User: The target is the C-type lectin domain of human NKG2-D type II integral membrane protein: PCPKNWICYKNNCYQFFDESKNWYESQASCMSQNASLLKVYSKEDQDLLKLVKSYHWMGLVHIPTNGSWQWEDGSILSPNLLTIIEMQKGDCALYASSFKGYIENCSTPNTYICMQ
The starting minibinder, 87 residues long, is: GIELTDSTVTIDDNGNEIHTHDFLVVLDGIEYDGEITISRYKNNLDSFSLKMILVYLDGVDMTDEVEDKHQELLGALREAAINAVRQ

Folding the sequences together gives this model.
């Protein structure tokens, strides 16, 4: 079962936070609630994410030493799961509608999505 | 080029300014219109975040196509929207 007032969908729990925090503060906020920032792992199981209209921090980061994009759990971003849009430099990413990721500076405050 | 046209501003529940700019842009001889929304953080007025970009051609949503082919333009659009707010 999901925490009170969280969205329960296809065996995952989601909560949207409208307070703006940088990526690291957003991660800490999710962790304090026994959750992590959004991980996108399946277009089929997470199709509710098609309804998200504005952009929010997700748990995807660029690892400078090897150049890969990784989720918080260390797994590598799967090919073709997200369209990554580099309109600027950065080591963090916002989730945008329709399974898109916008690269963003990790210190920029933004709203965020937690997931269990 | 990019032309910012109408703009609006609202304040969200947390006190951040939410700025939406309409724009016109010509790509490969075709004129697209759209909106870009950025948030100006209340506790640091030099800190902005991207909240949404939409691109249309004659009422048809073309955002994915522009994102796929014209990422440099989207970066310039973001900077133009931010600069319009800073003045």
């Amino acid at each position: 079962p999901c925490p009170k007032n969280w969205i329960c969908y296809k065996n995952n729990c989601y909560q949207f936070f409208d307070e703006s925090k940088n990526w690291y503060e957003s991660q800490a906020s999710c962790m304090s609630q026994n959750a992590s920032l959004l991980k996108v792992y399946s277009k089929e199981d997470q199709d509710l994410l098609k309804l998200v209209k504005s952009y929010h921090w997700m748990g995807l980061v660029h690892i400078p030493t090897n150049g890969s994009w990784q989720w918080e759990d260390g797994s590598i971003l799967s090919p073709n799961l997200l369209t990554i849009i580099e309109m600027q430099k950065g080591d963090c990413a916002l989730y945008a509608s329709s399974f898109k990721g916008y690269i963003e500076n990790c210190s920029t405050p933004n709203t965020y999505i937690c997931m269990q | 080029g990019i032309e910012l046209t109408d703009s609006t501003v609202t304040i969200d529940d947390n006190g951040n300014e939410i700025h939406t700019h309409d724009f016109l842009v010509v790509l490969d001889g075709i004129e697209y219109d759209g909106e870009i929304t950025i948030s100006r953080y209340k506790n640091n007025l030099d800190s902005f975040s991207l909240k949404m970009i939409l691109v249309y051609l004659d009422g048809v949503d073309m955002t994915d196509e522009v994102e796929d082919k014209h990422q440099e333009l989207l970066g310039a659009l973001r900077e133009a929207a931010i600069n319009a707010v800073r003045q």
Where do they meet?

Expert: Binder strand 4 lies against target Y55 and N110. Acidic residues on helix 1 pair with target K100, helix 2 reaches target M87, and binder loops touch target D18, S20 and P109. All structures and binding changes here are computed, not measured.

User: With the starting binder as the reference, would the mutations N14F+S39K give a firmer hold?

Expert: No, the predicted hold is far weaker. Binder loop residue 14 trades a hydrogen bond to the target's D18 backbone for packing against D18 and E19, while K39 on strand 3 bonds to target S20. Binder D64 and E67 lose their salt bridges to target K100, though D68 gains one.

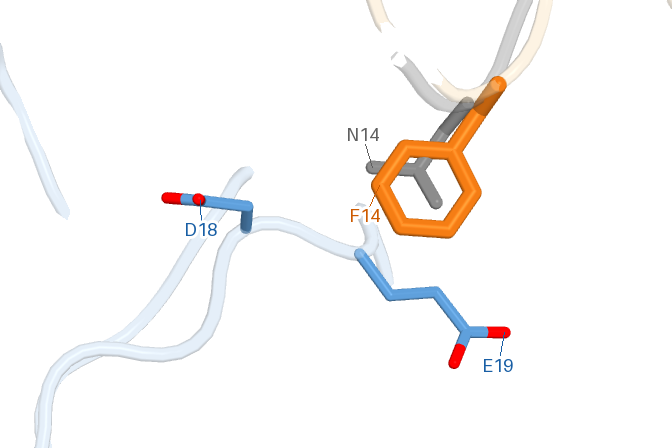
N14F beside target D18 and E19, with the old side chain gray, the new one orange and target residues blue. These views use one predicted model apiece and draw its polar contacts as dashes; the description keeps to bonds found in a majority of the models.

User: Suppose S39K goes in alone. Is that an upgrade?

Expert: No, a large predicted downgrade. Binder S39 has no steady target contact, and the lysine variant cannot be placed reliably, so contacts offer no explanation.

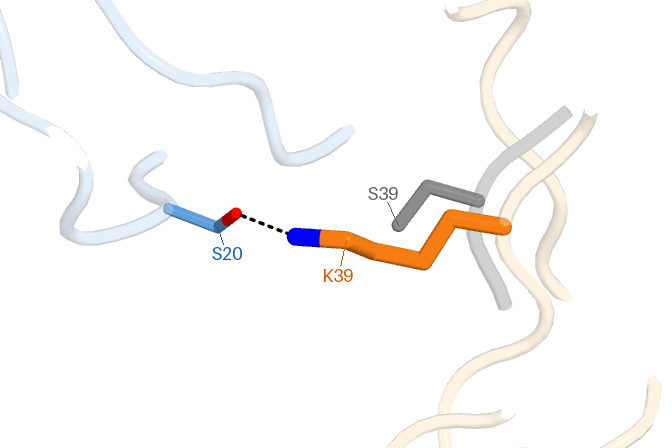
S39K with target S20.

User: What happens to binding with D13K+N14F+L50V?

Expert: Predicted binding increases, and this becomes the reference. Binder K13 only grazes target D18, while F14 rests against target D18 and E19. On strand 4, the smaller V50 keeps leucine's contacts with target Y55 and M87 but gives up Y102 and a backbone bond to N110. No single mutation can take the credit.

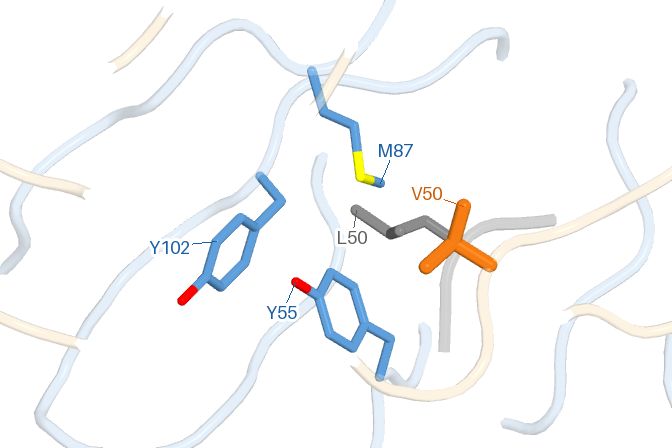
L50V with target Y55, M87 and Y102.

User: Which way does Y41E+E67F move binding?

Expert: Neither way appreciably, as modelled, so the reference stays. Binder loop residue 41 still lies against target P109. On helix 1, F67 gives up a salt bridge to target K100 and a hydrogen bond to Y102, and only brushes Y55 and I85. Those polar links may be dispensable.

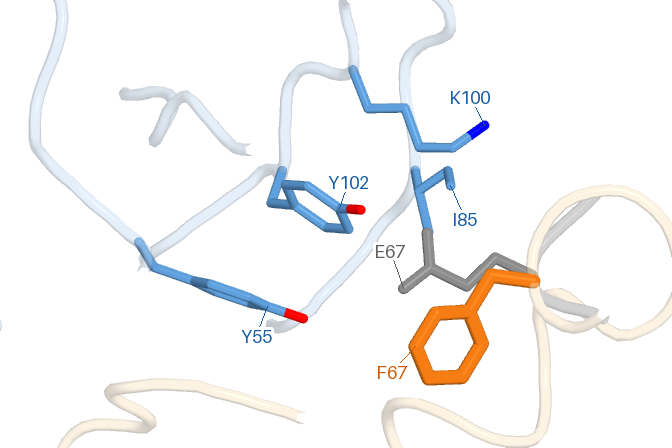
E67F with target Y55, I85, K100 and Y102.

User: Would F14E+K51E bind more weakly or more strongly?

Expert: Far more weakly, by prediction. Binder E14 puts a negative charge near target E19, where repulsion is plausible. On strand 4, E51 keeps the backbone pairing with target Y55 but loses lysine's hydrogen bond to target T111.

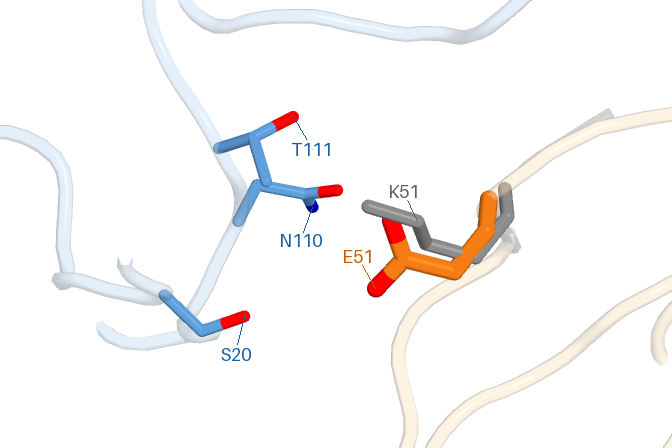
K51E with target S20, N110 and T111.

User: Would T63Y tighten the grip?

Expert: No, the modelled grip is much looser. On helix 1, T63 hardly reaches target K100, whereas tyrosine bonds to target Y55 and Y102 and leans on S97. Neighboring binder D64 loses packing and a backbone bond with target K100, so the ring may gain its contacts by disturbing better ones.

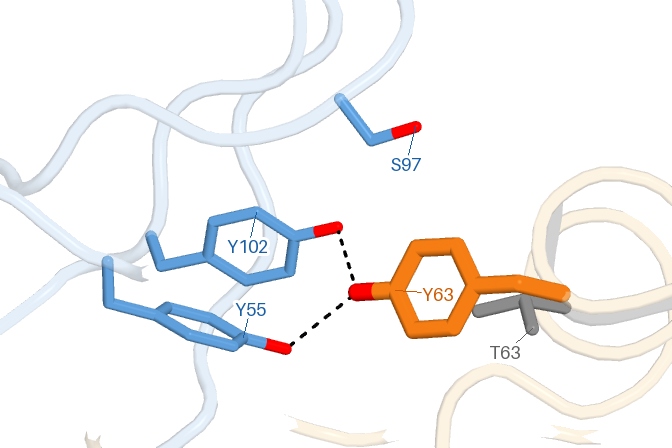
T63Y with target Y55, S97 and Y102.

User: Is swapping in S47I+M52E an upgrade?

Expert: No, a predicted downgrade. Binder loop residue 47 goes from skimming target P109 to packing against it. On strand 4, E52 touches target K53 as methionine does, but forms no salt bridge. Binder L74 also loses target M87, which may contribute.

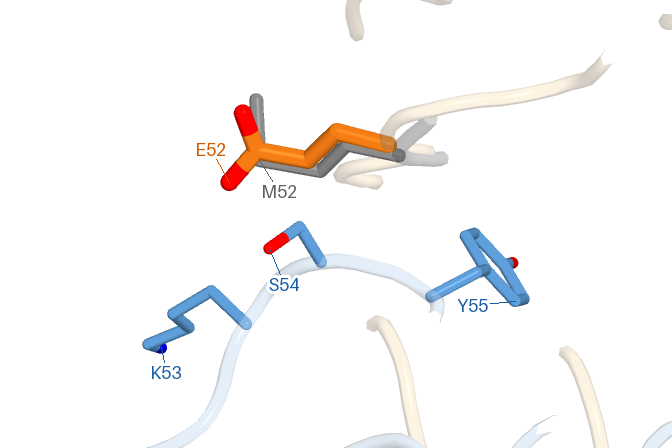
M52E with target K53, S54 and Y55.

User: What does I36V+Y41N+M52Q do to binding?

Expert: Computed binding decreases. Binder residue 36 on strand 3 has no stable target contact either way, and N41 retains little of tyrosine's contact with target P109. Q52 replaces packing against target K53 with a bond to its backbone. Lost nonpolar contact is a possible cause.

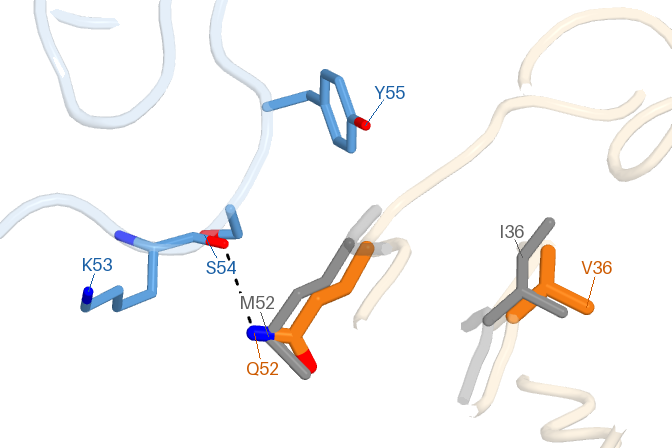
M52Q and I36V with target K53, S54 and Y55.

User: In which direction does L74P take binding?

Expert: Upward in the prediction, and it joins the reference. On helix 2, proline keeps leucine's contacts with target M87 and Y102 and adds I85, while binder R78 settles against target M87. Proline often disrupts helices, but here its compact ring seems to suit a hydrophobic patch.

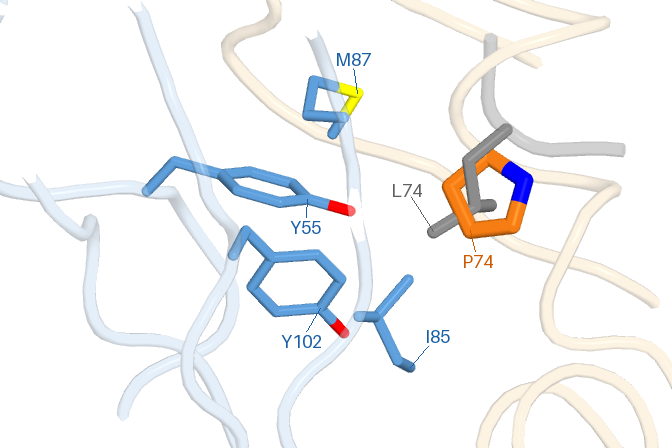
L74P with target Y55, I85, M87 and Y102.

User: Is F14K+V50L+Q71L weaker or stronger than that reference?

Expert: Much weaker, as modelled. Binder K14 loses the ring's packing against target D18 and E19, and loop residue L71 scarcely meets target I85, where glutamine packs. L50 still touches target Y55 and M87, but its neighbors lose hydrogen bonds to target P109, N110 and Y55, suggesting that strand 4 sits less well.

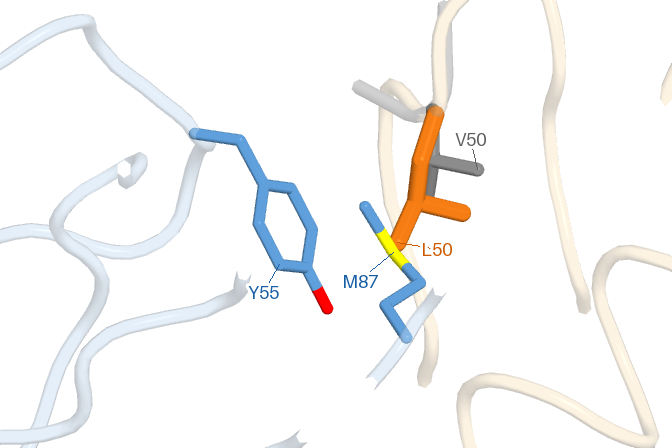
V50L with target Y55 and M87.

User: Would Y41D hold the target more firmly?

Expert: No, the predicted hold is about the same, and the mutation is not kept. Aspartate only grazes target P109, so the tyrosine's packing there appears to matter little.

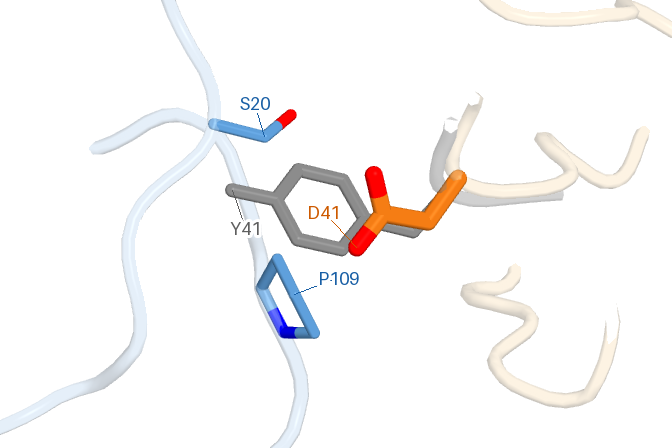
Y41D with target S20 and P109.

User: Suppose the step is F14N+P74L+G75I. An upgrade?

Expert: No, a large computed downgrade. Binder N14 bonds to the target's D18 backbone in place of packing against that residue. On helix 2, L74 loses target M87, which I75 now covers where glycine hardly reached. This undoes two carried mutations while adding bulk, so the causes cannot be separated.

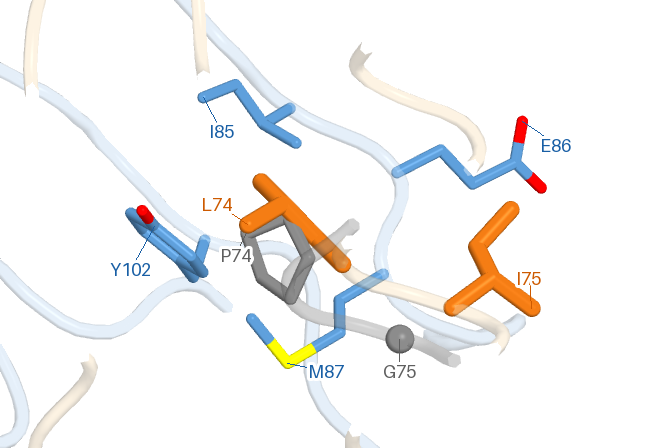
P74L and G75I with target I85, E86, M87 and Y102.

User: What happens if S39K goes into the current reference?

Expert: Predicted binding stays put, as does the reference. Binder K39 and Y41 gain hydrogen bonds to target S20, perhaps offsetting lost links to target N110 and K100. The same mutation fares far worse in the starting binder, so its effect depends on the surrounding sequence.

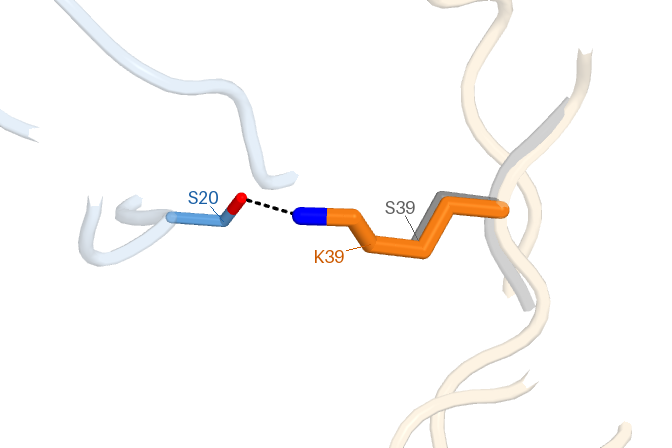
S39K with target S20.

User: Which way does binding go with S49N+K51I?

Expert: Downward, by prediction. On strand 4, N49 keeps a hydrogen bond to target N110 but lacks serine's bond to the P109 backbone. I51 preserves the backbone pairing with target Y55, yet its hydrocarbon side chain cannot bond to target T111. Either loss could matter.

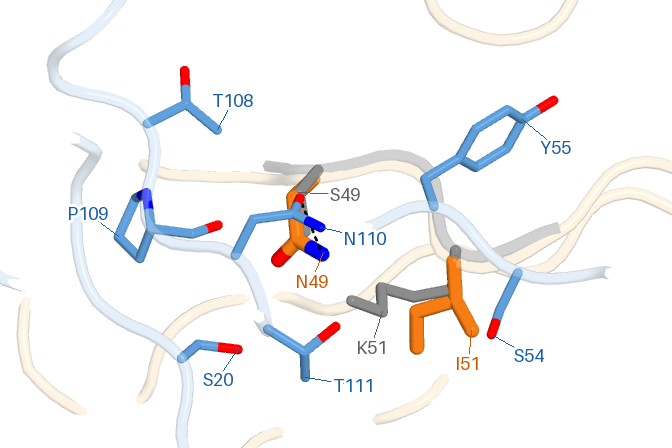
S49N and K51I with target Y55, P109, N110 and T111.

User: On this reference, is S47I+M52E weaker or stronger?

Expert: Weaker again, the prediction says. Binder I47 gains packing against target P109, but E52 keeps little contact with target K53, and binder K51 loses its bonds to target Y55 and T111. An opposite charge near a lysine seems a poor substitute for methionine's packing, though M52E is not isolated.

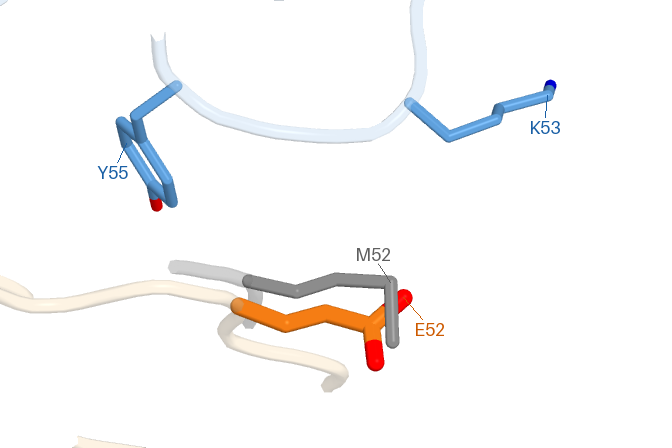
M52E with target K53 and Y55.

User: Would K51L+P74L hold on more firmly?

Expert: No, less firmly, as computed. Binder L51 retains the backbone bond to target Y55 but drops the bond to T111. L74 touches only target Y102, leaving I85 and M87. Both changes plausibly cost something.

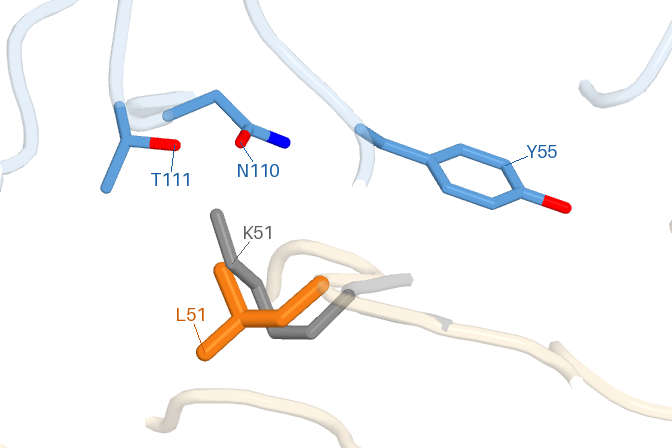
K51L with target Y55, N110 and T111.

User: Would F14Y+S49Y+D64Y be an upgrade?

Expert: No, a large predicted downgrade, with no trustworthy pose from which to read new contacts. In the reference, binder F14 packs against target D18 and E19, S49 bonds to target P109 and N110, and D64 engages target S97, S98 and K100. Tyrosine may be too bulky for the latter two sites.

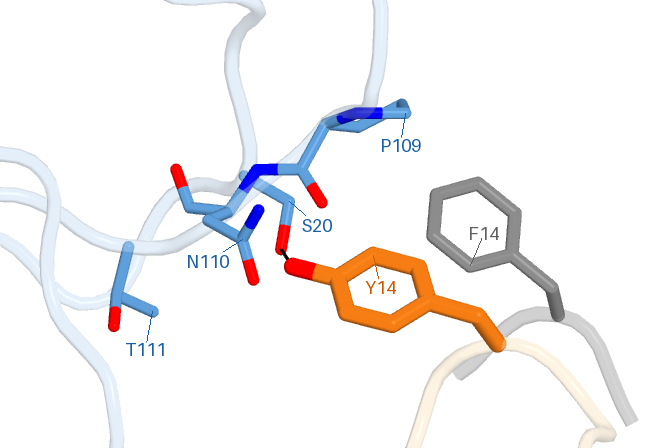
F14Y, with the old binder laid onto the new pose, and target S20, P109, N110 and T111.

User: What happens to binding with S47V+E67I?

Expert: It is predicted to increase, making this the reference. Binder V47 packs against target P109, which serine only skims. I67 gives up the salt bridge to target K100 and contact with Y102, and instead lies against K100, presumably along its hydrocarbon stem. Binder D64 and D68 still pair with that charge. Either mutation could supply the gain.

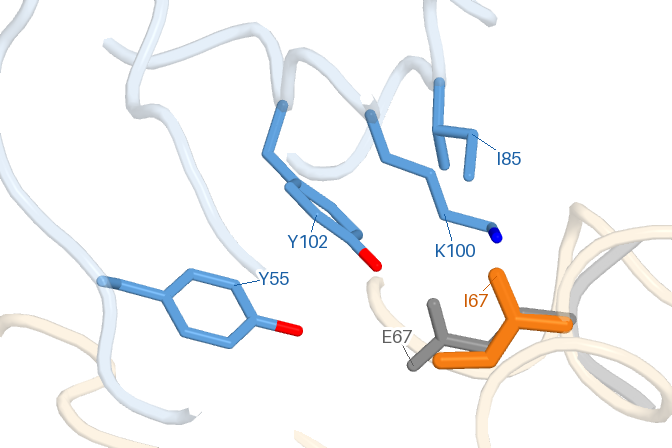
E67I with target Y55, I85, K100 and Y102.

User: In which direction does I67W move binding?

Expert: Slightly downward, as modelled. Tryptophan keeps target K100, adds packing against I85 and Y102, and hydrogen-bonds to Y102. However, binder V50 and I53 lose target Y55, and S49 loses its bond to target N110. The large ring may gain its contacts at strand 4's expense.

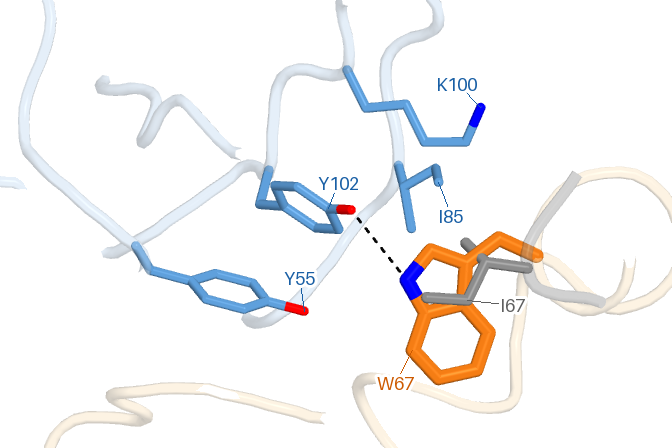
I67W with target Y55, I85, K100 and Y102.

User: Which design is best overall?

Expert: The one carrying D13K+N14F+S47V+L50V+E67I+L74P, which has a confidently modelled interface and is predicted to bind far better than the start: GIELTDSTVTIDKFGNEIHTHDFLVVLDGIEYDGEITISRYKNNLDVFSVKMILVYLDGVDMTDEVIDKHQELPGALREAAINAVRQ

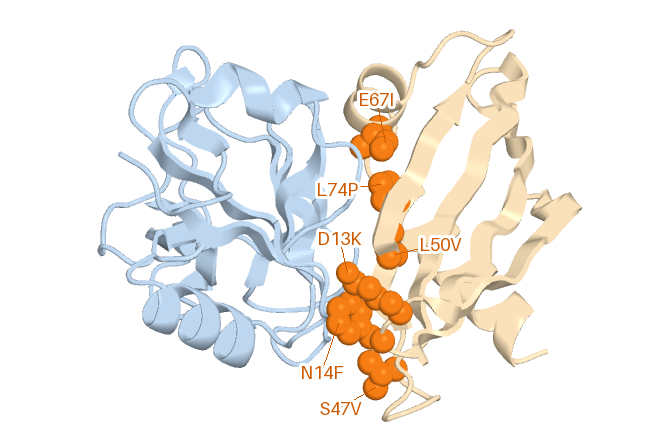
The final complex, with the target pale blue, the binder pale orange and side chains that differ from the start as orange spheres.

User: What does this target want from a binder?

Expert: The predictions favor a closely seated strand 4: small, polar S49 bonding to target P109 and N110, compact V50 against target Y55 and M87, K51 pairing backbones with target Y55, and M52 packing against target K53 and S54. Around target K100, they favor acidic binder D64 and D68 beside nonpolar I67.

The target's I85, M87 and Y102 patch suits binder P74, the only gain isolated in a single mutation. In the binder loops, aromatic F14 against target D18 and E19 and nonpolar V47 against target P109 belong to favored combinations, while position 41 tolerates acidic replacements.

The predictions argue against tyrosine at binder position 63 and, mildly, tryptophan at 67. On the less certain evidence of combined mutations, they also disfavor charge at 14, larger residues at 49, replacing K51, and glutamate or glutamine at 52. Extra contacts seem worth having only when strand 4 and the grip on target K100 survive.